Q: The target is the ACT-like domain-containing bHLH transcription factor of a flowering plant, possibly just one domain of it.

Its sequence is: MVSREQKRATLNEKLQLLRSITNSNALDKTSIIIDASKYIEELKEKVERLNQDVANAQTSSDQNTLPMVTVETLEKGFLINVFSAKSCPGLLVSILESFEEMGLHVLEARVTCKDTFRFHAVGGKNEEQGDEDIDAQAVKQAMGQAIKNWSQNADQK

The starting design, an 80-residue minibinder, is: GPVRYVYISDGRFELVLPDVYVRARIDPETGSNEMYARFSRPADRRRFQRYLRAYASSDDPDERRAITRDYRAAAVAAAQ

Backbone model:
């Protein structure tokens, strides 16, 4: 189906959304795009500052500095992020054991285990019936327990 | 079936298969790794999870190399 008018109407709808999101007062397409580009640069600078603040907080909190954990609910499962500015030997194993215990499957993952640790993964629930519904809070608690168990074993040598 | 890719270079590999994508940079001597992976089938997800666990649990460089070699071979074979 060819619809030049529908494509134009859709473009106008997207431009209005972009203007609203970026708080632009511009009315023409070029100026809206310029304002959006500026907003993106401002967001990038804010992200850089927040990353630095997190790194500084990790460095300043020198005792019992545990990896940070976030869990968000997605349409297909959970977005799980575990991060430390320090090397965390054995932590990946603990996280994967927790995944197996919860019945989570790795749908997508980005893993770094070097001088820093990052586990950024989408964990999907098995479609099998019989498991209790798991929410993001339960996943976060399980990740926190995996980290706690890991940290206690690392202290024991 | 669909075209399959396996790329191996200096502790790096990339699997590009219809239902599997894995890109990895590993250092078997230290055990460090950087990996990106995504999957659409449950068996592929389980195979990768077992690989990650085995690699991360090993403290022997030659064992890590064998684990990685065996994973790559099994993933390609399963894409038949």
């Amino acid at each position: 189906m060819v619809s030049r008018e529908q494509k134009r109407a859709t473009l106008n709808e997207k431009l209005q959304l972009l203007r609203s999101i970026t708080n632009s007062n511009a009315l023409d397409k070029t100026s809206i795009i310029i304002d959006a580009s500026k907003y993106i640069e401002e967001l990038k600078e804010k992200v850089e500052r927040l990353n630095q603040d997190v790194a500084n907080a990790q460095t300043s909190s020198d005792q019992n500095t545990l990896p940070m954990v976030t869990v968000e609910t997605l349409e297909k499962g959970f977005l799980i992020n575990v991060f430390s500015a320090k090397s965390c030997p054995g932590l990946l194993v603990s996280i994967l054991e927790s995944f197996e215990e919860m019945g989570l499957h790795v749908l997508e993952a980005r893993v770094t285990c070097k001088d820093t640790f990052r586990f950024h993964a989408v964990g999907g629930k098995n479609e099998e019936q019989g498991d209790e519904d798991i929410d993001a809070q339960a996943v976060k608690q399980a990740m926190g327990q995996a980290i706690k168990n890991w940290s206690q074993n690392a202290d024991q040598k | 079936g669909p075209v399959r890719y396996v790329y191996i270079s200096d502790g790096r590999f990339e699997l590009v298969l219809p239902d599997v994508y894995v890109r990895a940079r590993i250092d078997p001597e230290t055990g460090s790794n950087e990996m990106y992976a995504r999957f659409s089938r449950p068996a592929d997800r389980r195979r990768f999870q077992r690989y990650l666990r085995a690699y991360a649990s090993s403290d022997d460089p030659d064992e890590r190399r064998a684990i990685t070699r065996d994973y790559r071979a099994a993933a390609v074979a399963a894409a038949q």

Where do they meet?

A: The binder's fourth strand pairs with a target strand through backbone hydrogen bonds, from Leu107 to Cys113. The binder's first helix lies against target His105 and Val106 and a helix bearing Leu92, Leu96, Glu97 and Glu100. Residues numbered above 80 here are the target's, and the rest are the binder's. All structures and binding changes are computed, not measured.

Q: With that design as the baseline, what about threonine in place of Asn33 and isoleucine in place of Ala56?

A: Asn33, on the pairing strand, touches Cys113 and bonds to its backbone, while Ala56, on the helix, meets Leu92. The mutant is predicted to bind far worse. No reliable pose emerges. Either branched side chain might crowd its neighbours, but their effects cannot be separated.

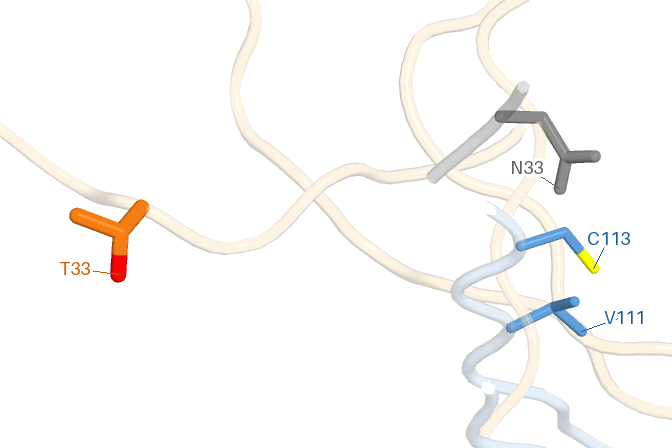
Threonine (orange) in place of Asn33 (gray), overlaid on the baseline pose, with target Val111 and Cys113 (blue). Only one of the repeated predictions is pictured each time, with dashes for its possible hydrogen bonds; the text goes by what most predictions agree on, which may be fewer bonds.

Q: And glutamine in place of Tyr36, with threonine in place of Pro42?

A: On the strand, Tyr36 hydrogen-bonds to Glu108 and rests against it and Arg110. Pro42, in the helix, has no lasting contact. This pair is predicted to bind better and becomes the baseline. Gln36 keeps the Arg110 contact and Thr42 grazes His105, which does not clearly explain the gain.

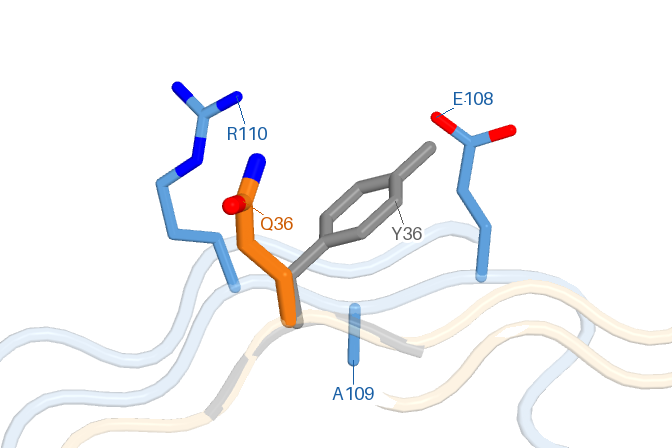
Glutamine in place of Tyr36, with target Glu108, Ala109 and Arg110.

Q: What does valine in place of Arg45 do?

A: Arg45 reaches from the helix to His105, Val106 and Leu107. Predicted binding is far worse, with no dependable pose. Lost reach may matter, or valine's early branching may suit this helix poorly.

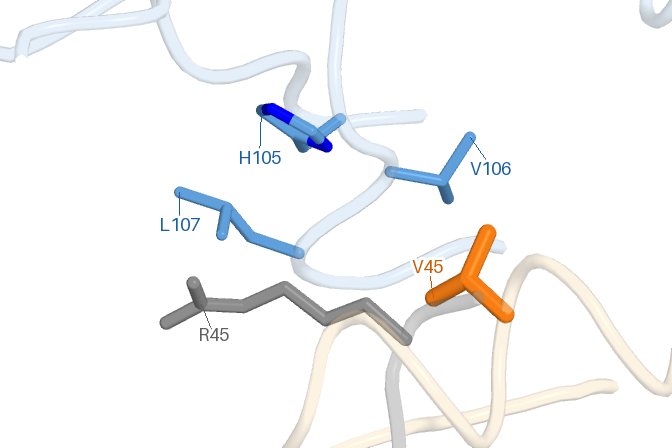
Valine in place of Arg45, with target His105, Val106 and Leu107.

Q: How about tyrosine in place of Glu34 and methionine in place of Ala37?

A: Both are strand positions: Glu34 brushes Val111, Thr112 and Lys114, and Ala37 pairs with the backbone of Ala109. The mutant is expected to bind much worse and cannot be placed with confidence. Methionine may be too long for its space, though tyrosine could also be responsible.

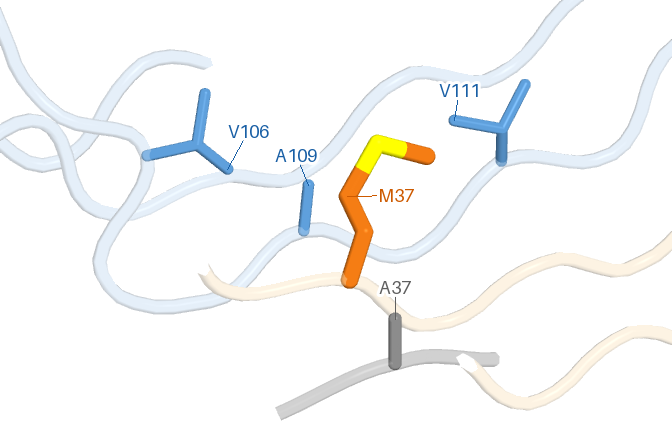
Methionine in place of Ala37, with target Val106, Ala109 and Val111.

Q: What about proline in place of Thr42, with glutamate in place of Gln49?

A: Thr42 only skims His105, but Gln49, further along the helix, touches Val106 and hydrogen-bonds to its backbone. The prediction is far worse binding, without a settled pose. The starting design accommodates proline, so suspicion falls on glutamate, which adds a charge and lacks glutamine's hydrogen-bond donor.

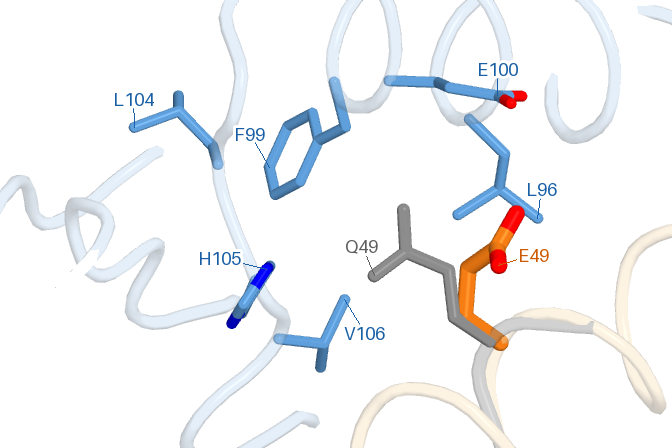
Glutamate in place of Gln49, overlaid on the baseline pose, with target residues including Glu100, Leu104 and Val106.

Q: And phenylalanine in place of Ser32?

A: Ser32 sits on the strand against Lys114. This mutant is predicted to bind far worse. It has no trustworthy pose, perhaps because a large ring does not fit at this end of the pairing.

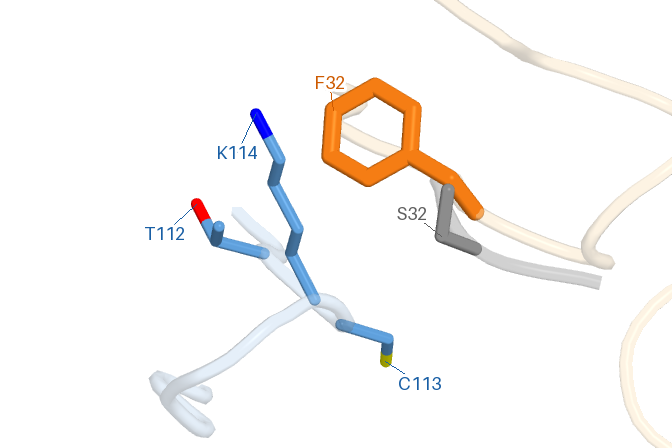
Phenylalanine in place of Ser32, with target Thr112, Cys113 and Lys114.

Q: What happens with leucine in place of Asn33?

A: Asn33 contacts Cys113 and pairs with its backbone. The mutant is predicted to bind far better and is the new baseline. Leu33 keeps both interactions and adds Val111, while Gln36 gains a hydrogen bond to Arg110. A nonpolar side chain probably suits the valine and cysteine surface better than an amide does.

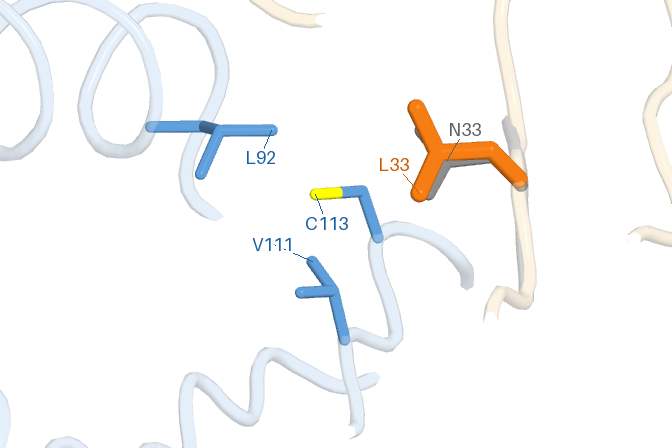
Leucine in place of Asn33, with target Leu92, Val111 and Cys113.

Q: How about glutamate in place of Ser32 and asparagine in place of Ala37?

A: Ser32 meets Lys114, and Ala37 bonds to the Ala109 backbone. Computed binding is far worse, and no convincing pose results. Glutamate might be too large despite the nearby positive charge, or asparagine too polar for its surroundings.

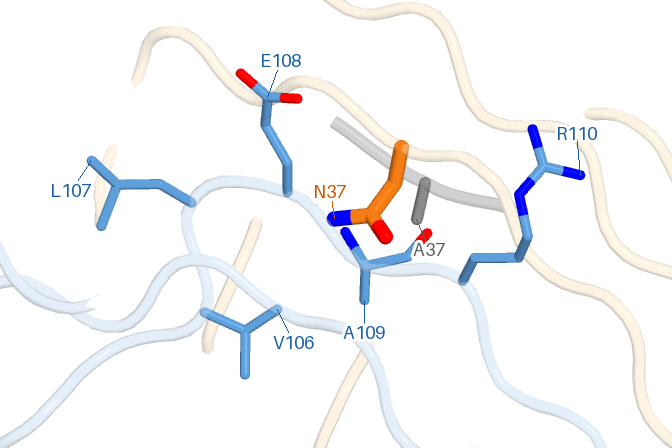
Asparagine in place of Ala37, overlaid on the baseline pose, with target Val106 through Arg110.

Q: And tryptophan in place of Met35, with serine in place of Thr42?

A: Met35, mid-strand, pairs with the Val111 backbone, and Thr42 grazes His105. The mutant is predicted to bind much worse. The binder shifts: Trp35 touches Val106, Ala109 and Val111 and now pairs with Ala109, while Ser42 hydrogen-bonds to Glu128. Ser32 loses Lys114 and Leu33 loses Cys113, suggesting that the bulky ring pushes the strands out of register.

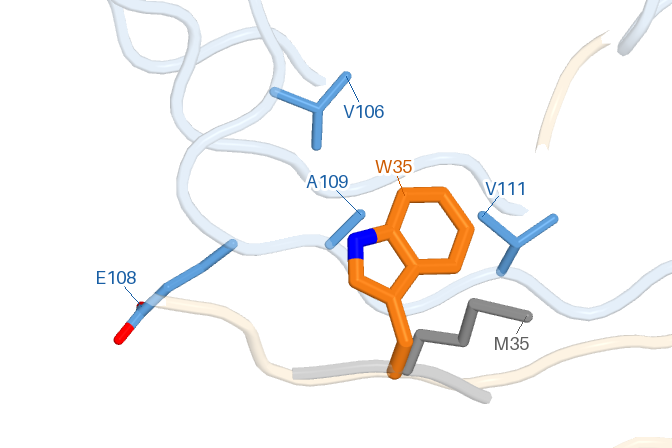
Tryptophan in place of Met35, with the old binder overlaid on the new pose beside target Val106, Glu108, Ala109 and Val111.

Q: What does methionine in place of Gln36 do?

A: Gln36 lies against Arg110 and hydrogen-bonds to it. Predicted binding is about the same, so the baseline stays. Methionine keeps the contact without the bond, which implies that the bond adds little.

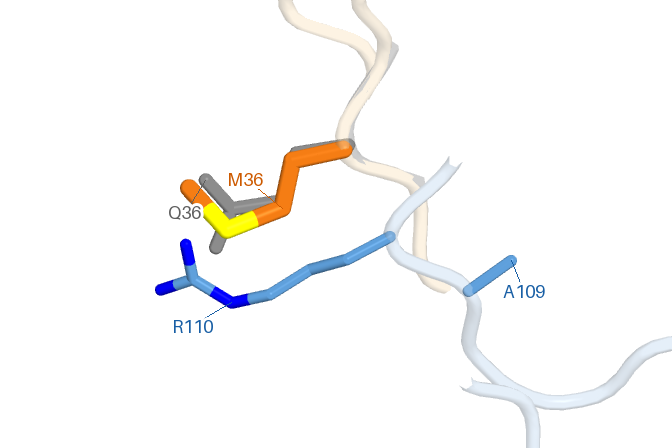
Methionine in place of Gln36, with target Ala109 and Arg110.

Q: What about valine in place of Ala37 and glycine in place of Arg45?

A: Ala37 pairs with Ala109, and Arg45 spans His105 to Leu107. The mutant is predicted to bind better, and both mutations join the baseline. Val37 keeps the backbone bond and nestles against Ala109, while Gly45 scarcely reaches Val106. Phe39 gains contact with Val106, Thr42 hydrogen-bonds to His105, and Gln49 bonds to the Leu104 backbone.

Valine may fill a small gap while glycine lets the helix settle, but neither can be credited alone. Arginine is evidently dispensable here, so the earlier loss with valine at 45 may reflect its shape.

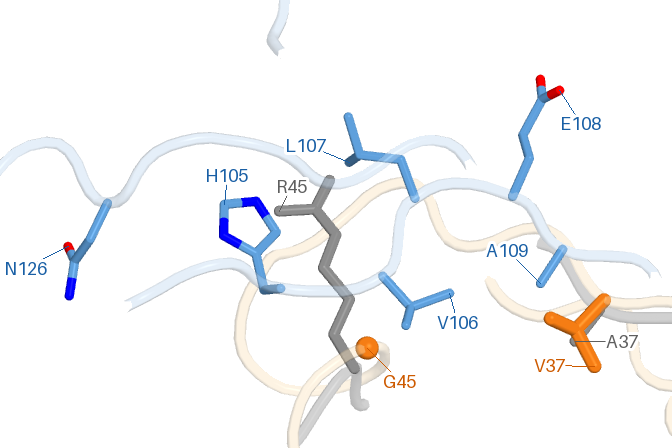
Valine in place of Ala37 and glycine in place of Arg45, with target His105 through Ala109 and Asn126.

Q: And glycine in place of Ala56?

A: Ala56 rests on Leu92. Modelled binding hardly changes, and alanine stays. Gly56 only brushes Leu92 and Val93, but new contacts may compensate: Glu34 forms a salt bridge with Lys114, Phe48 meets Val106, and Gln49 meets Leu96.

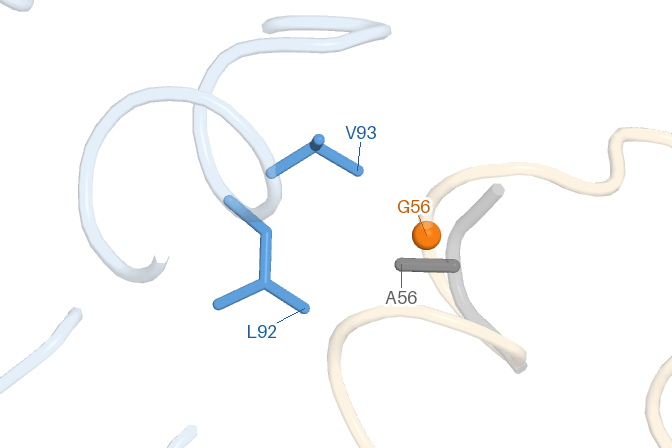
Glycine in place of Ala56, with target Leu92 and Val93.

Q: How about isoleucine in place of Gln36 and proline in place of Thr42?

A: Gln36 touches and hydrogen-bonds to Arg110, as Thr42 does with His105. The mutant is predicted to bind about as well, leaving the baseline in place. Both new residues touch the same partners without those bonds, and Arg46 loses its His105 contact. Neither bond appears essential.

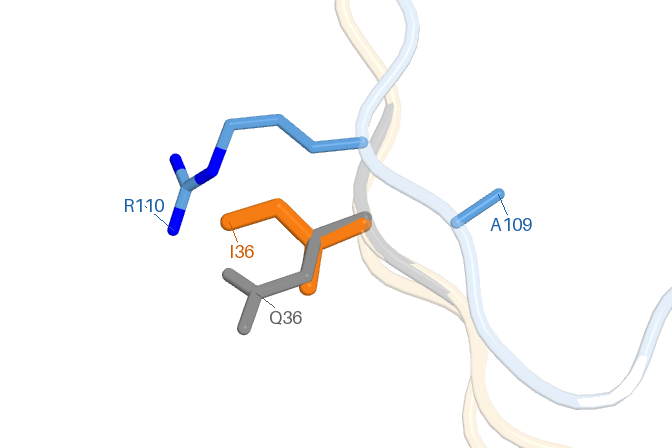
Isoleucine in place of Gln36, with target Ala109 and Arg110.

Q: What about isoleucine in place of Leu17, with threonine in place of Glu34?

A: Leu17, on the second strand, has no stable target contact, and Glu34 skims Val111, Thr112 and Lys114. Predicted binding is essentially level, so neither is kept. The replacements are just as peripheral, which probably explains it.

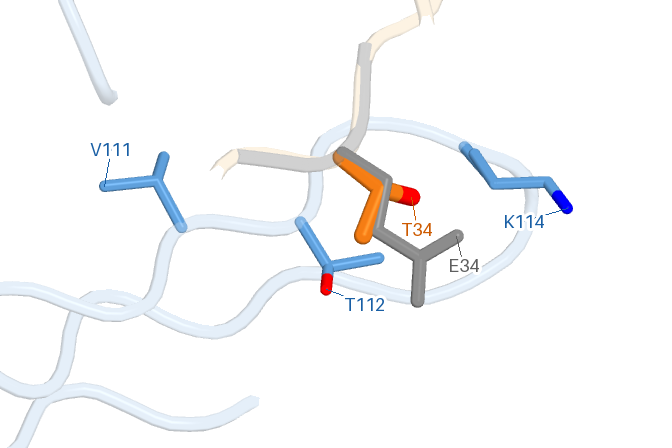
Threonine in place of Glu34, with the old binder overlaid on the new pose beside target Val111, Thr112 and Lys114.

Q: And lysine in place of Glu34?

A: Glu34 has those same light contacts. This mutant is predicted to bind worse. Lys34 still grazes Val111 and Thr112 but no longer Lys114. Since neutral threonine is tolerated, repulsion between the lysines is a likelier cause than loss of the acid.

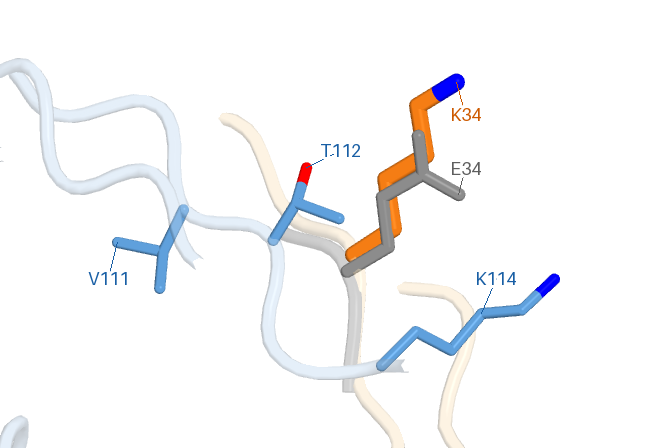
Lysine in place of Glu34, with target Val111, Thr112 and Lys114.

Q: What does histidine in place of Ser57 do?

A: Ser57, on the helix, just reaches Val93. Expected binding is much the same, and serine stays. Histidine makes equally faint contact, so the position seems marginal to the interface.

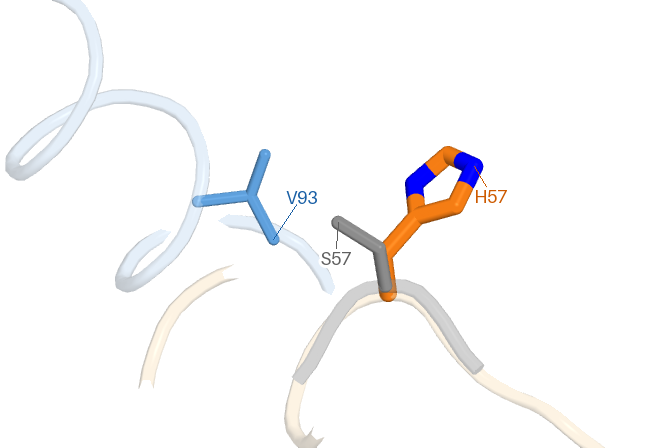
Histidine in place of Ser57, with target Val93.

Q: How about leucine in place of Phe39?

A: Phe39, on the strand, leans on Val106 and pairs with the Leu107 backbone. The mutant is predicted to bind similarly and is not adopted. Leucine preserves both interactions, so an aromatic ring seems unnecessary.

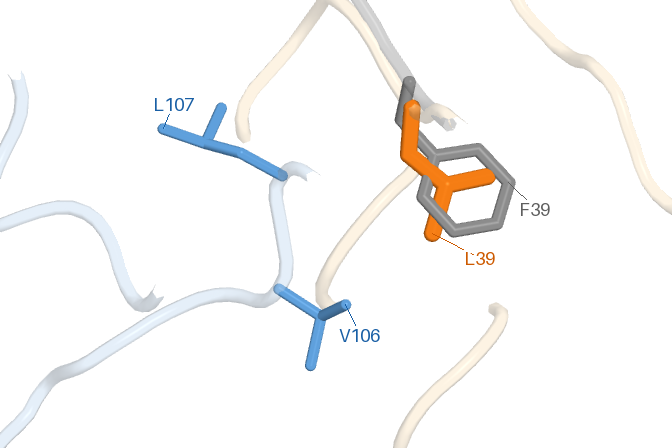
Leucine in place of Phe39, with target Val106 and Leu107.

Q: And glycine in place of Ser32, with phenylalanine in place of Leu33?

A: Ser32 touches Lys114, and Leu33 covers Val111 and Cys113. Computed binding is about unchanged, so the baseline holds. Phe33 keeps leucine's interactions and adds Leu92, but Gly32 only brushes Cys113 and Lys114, Arg53 loses Leu96, and Ala56 loses Leu92. The gains and losses may cancel.

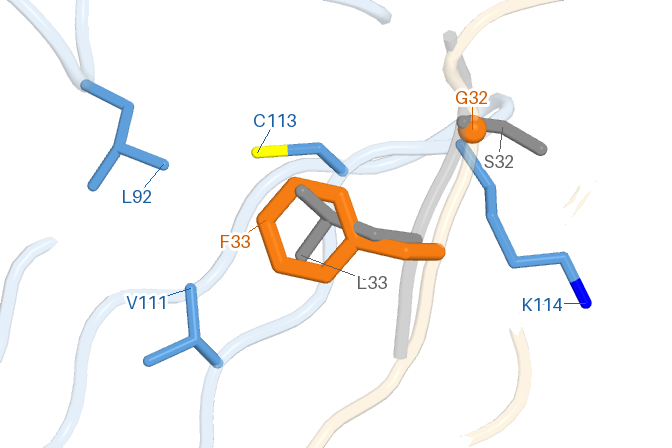
Phenylalanine in place of Leu33 and glycine in place of Ser32, with target Leu92, Val111, Cys113 and Lys114.

Q: What about phenylalanine in place of Met35?

A: Met35 bonds to the Val111 backbone. The mutant is predicted to bind comparably, and methionine stays. Phe35 keeps that bond, and Leu33 gains contact with Leu92. Unlike tryptophan, this smaller ring apparently fits without disturbing the pairing.

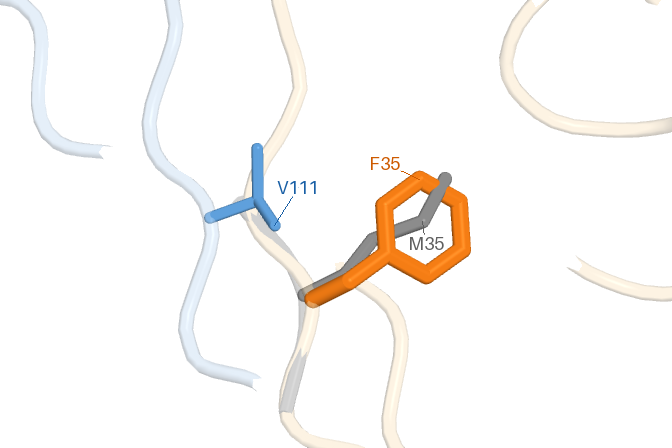
Phenylalanine in place of Met35, with target Val111.

Q: Which design comes out best overall?

A: The baseline carrying Leu33, Gln36, Val37, Thr42 and Gly45. It is predicted to bind far better than the start, with a confidently modelled interface.

Its sequence is: GPVRYVYISDGRFELVLPDVYVRARIDPETGSLEMQVRFSRTADGRRFQRYLRAYASSDDPDERRAITRDYRAAAVAAAQ

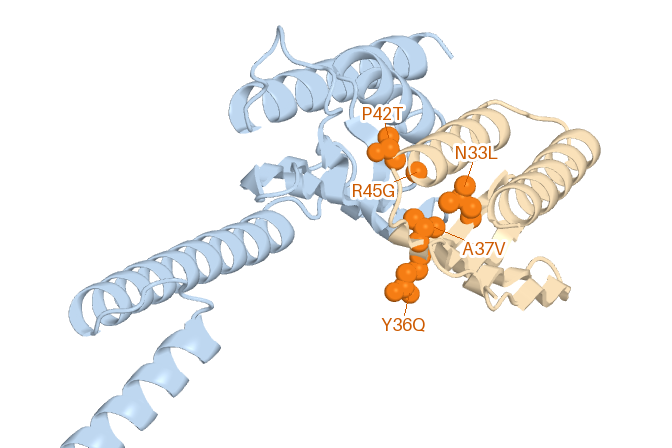
The final complex, with the target pale blue, the binder pale orange and side chains that differ from the start as orange spheres.

Q: So what does this target want from a binder?

A: The predictions favor a strand held in register, with binder positions 33, 35, 37 and 39 bonded to the backbones of target Cys113, Val111, Ala109 and Leu107. They favor nonpolar side chains of suitable size there: leucine or phenylalanine at 33 and 39, methionine or phenylalanine at 35, and something compact like valine at 37. Leucine at 33 is the clearest single gain.

On the helix, the best model has Gln49 bonding to the target backbone, Leu52 against Leu92 and Leu96, and Arg53 forming salt bridges with Glu97 and Glu100, although no mutant tests 52 or 53. Small residues appear to suit 32 and 56, while 36, 42 and 57 are more forgiving.

The predictions argue against a large ring at 32, lysine at 34 and valine at 45. With less certainty, because each comes with a second mutation, they also disfavor tryptophan at 35, long or polar side chains at 37, and glutamate at 49.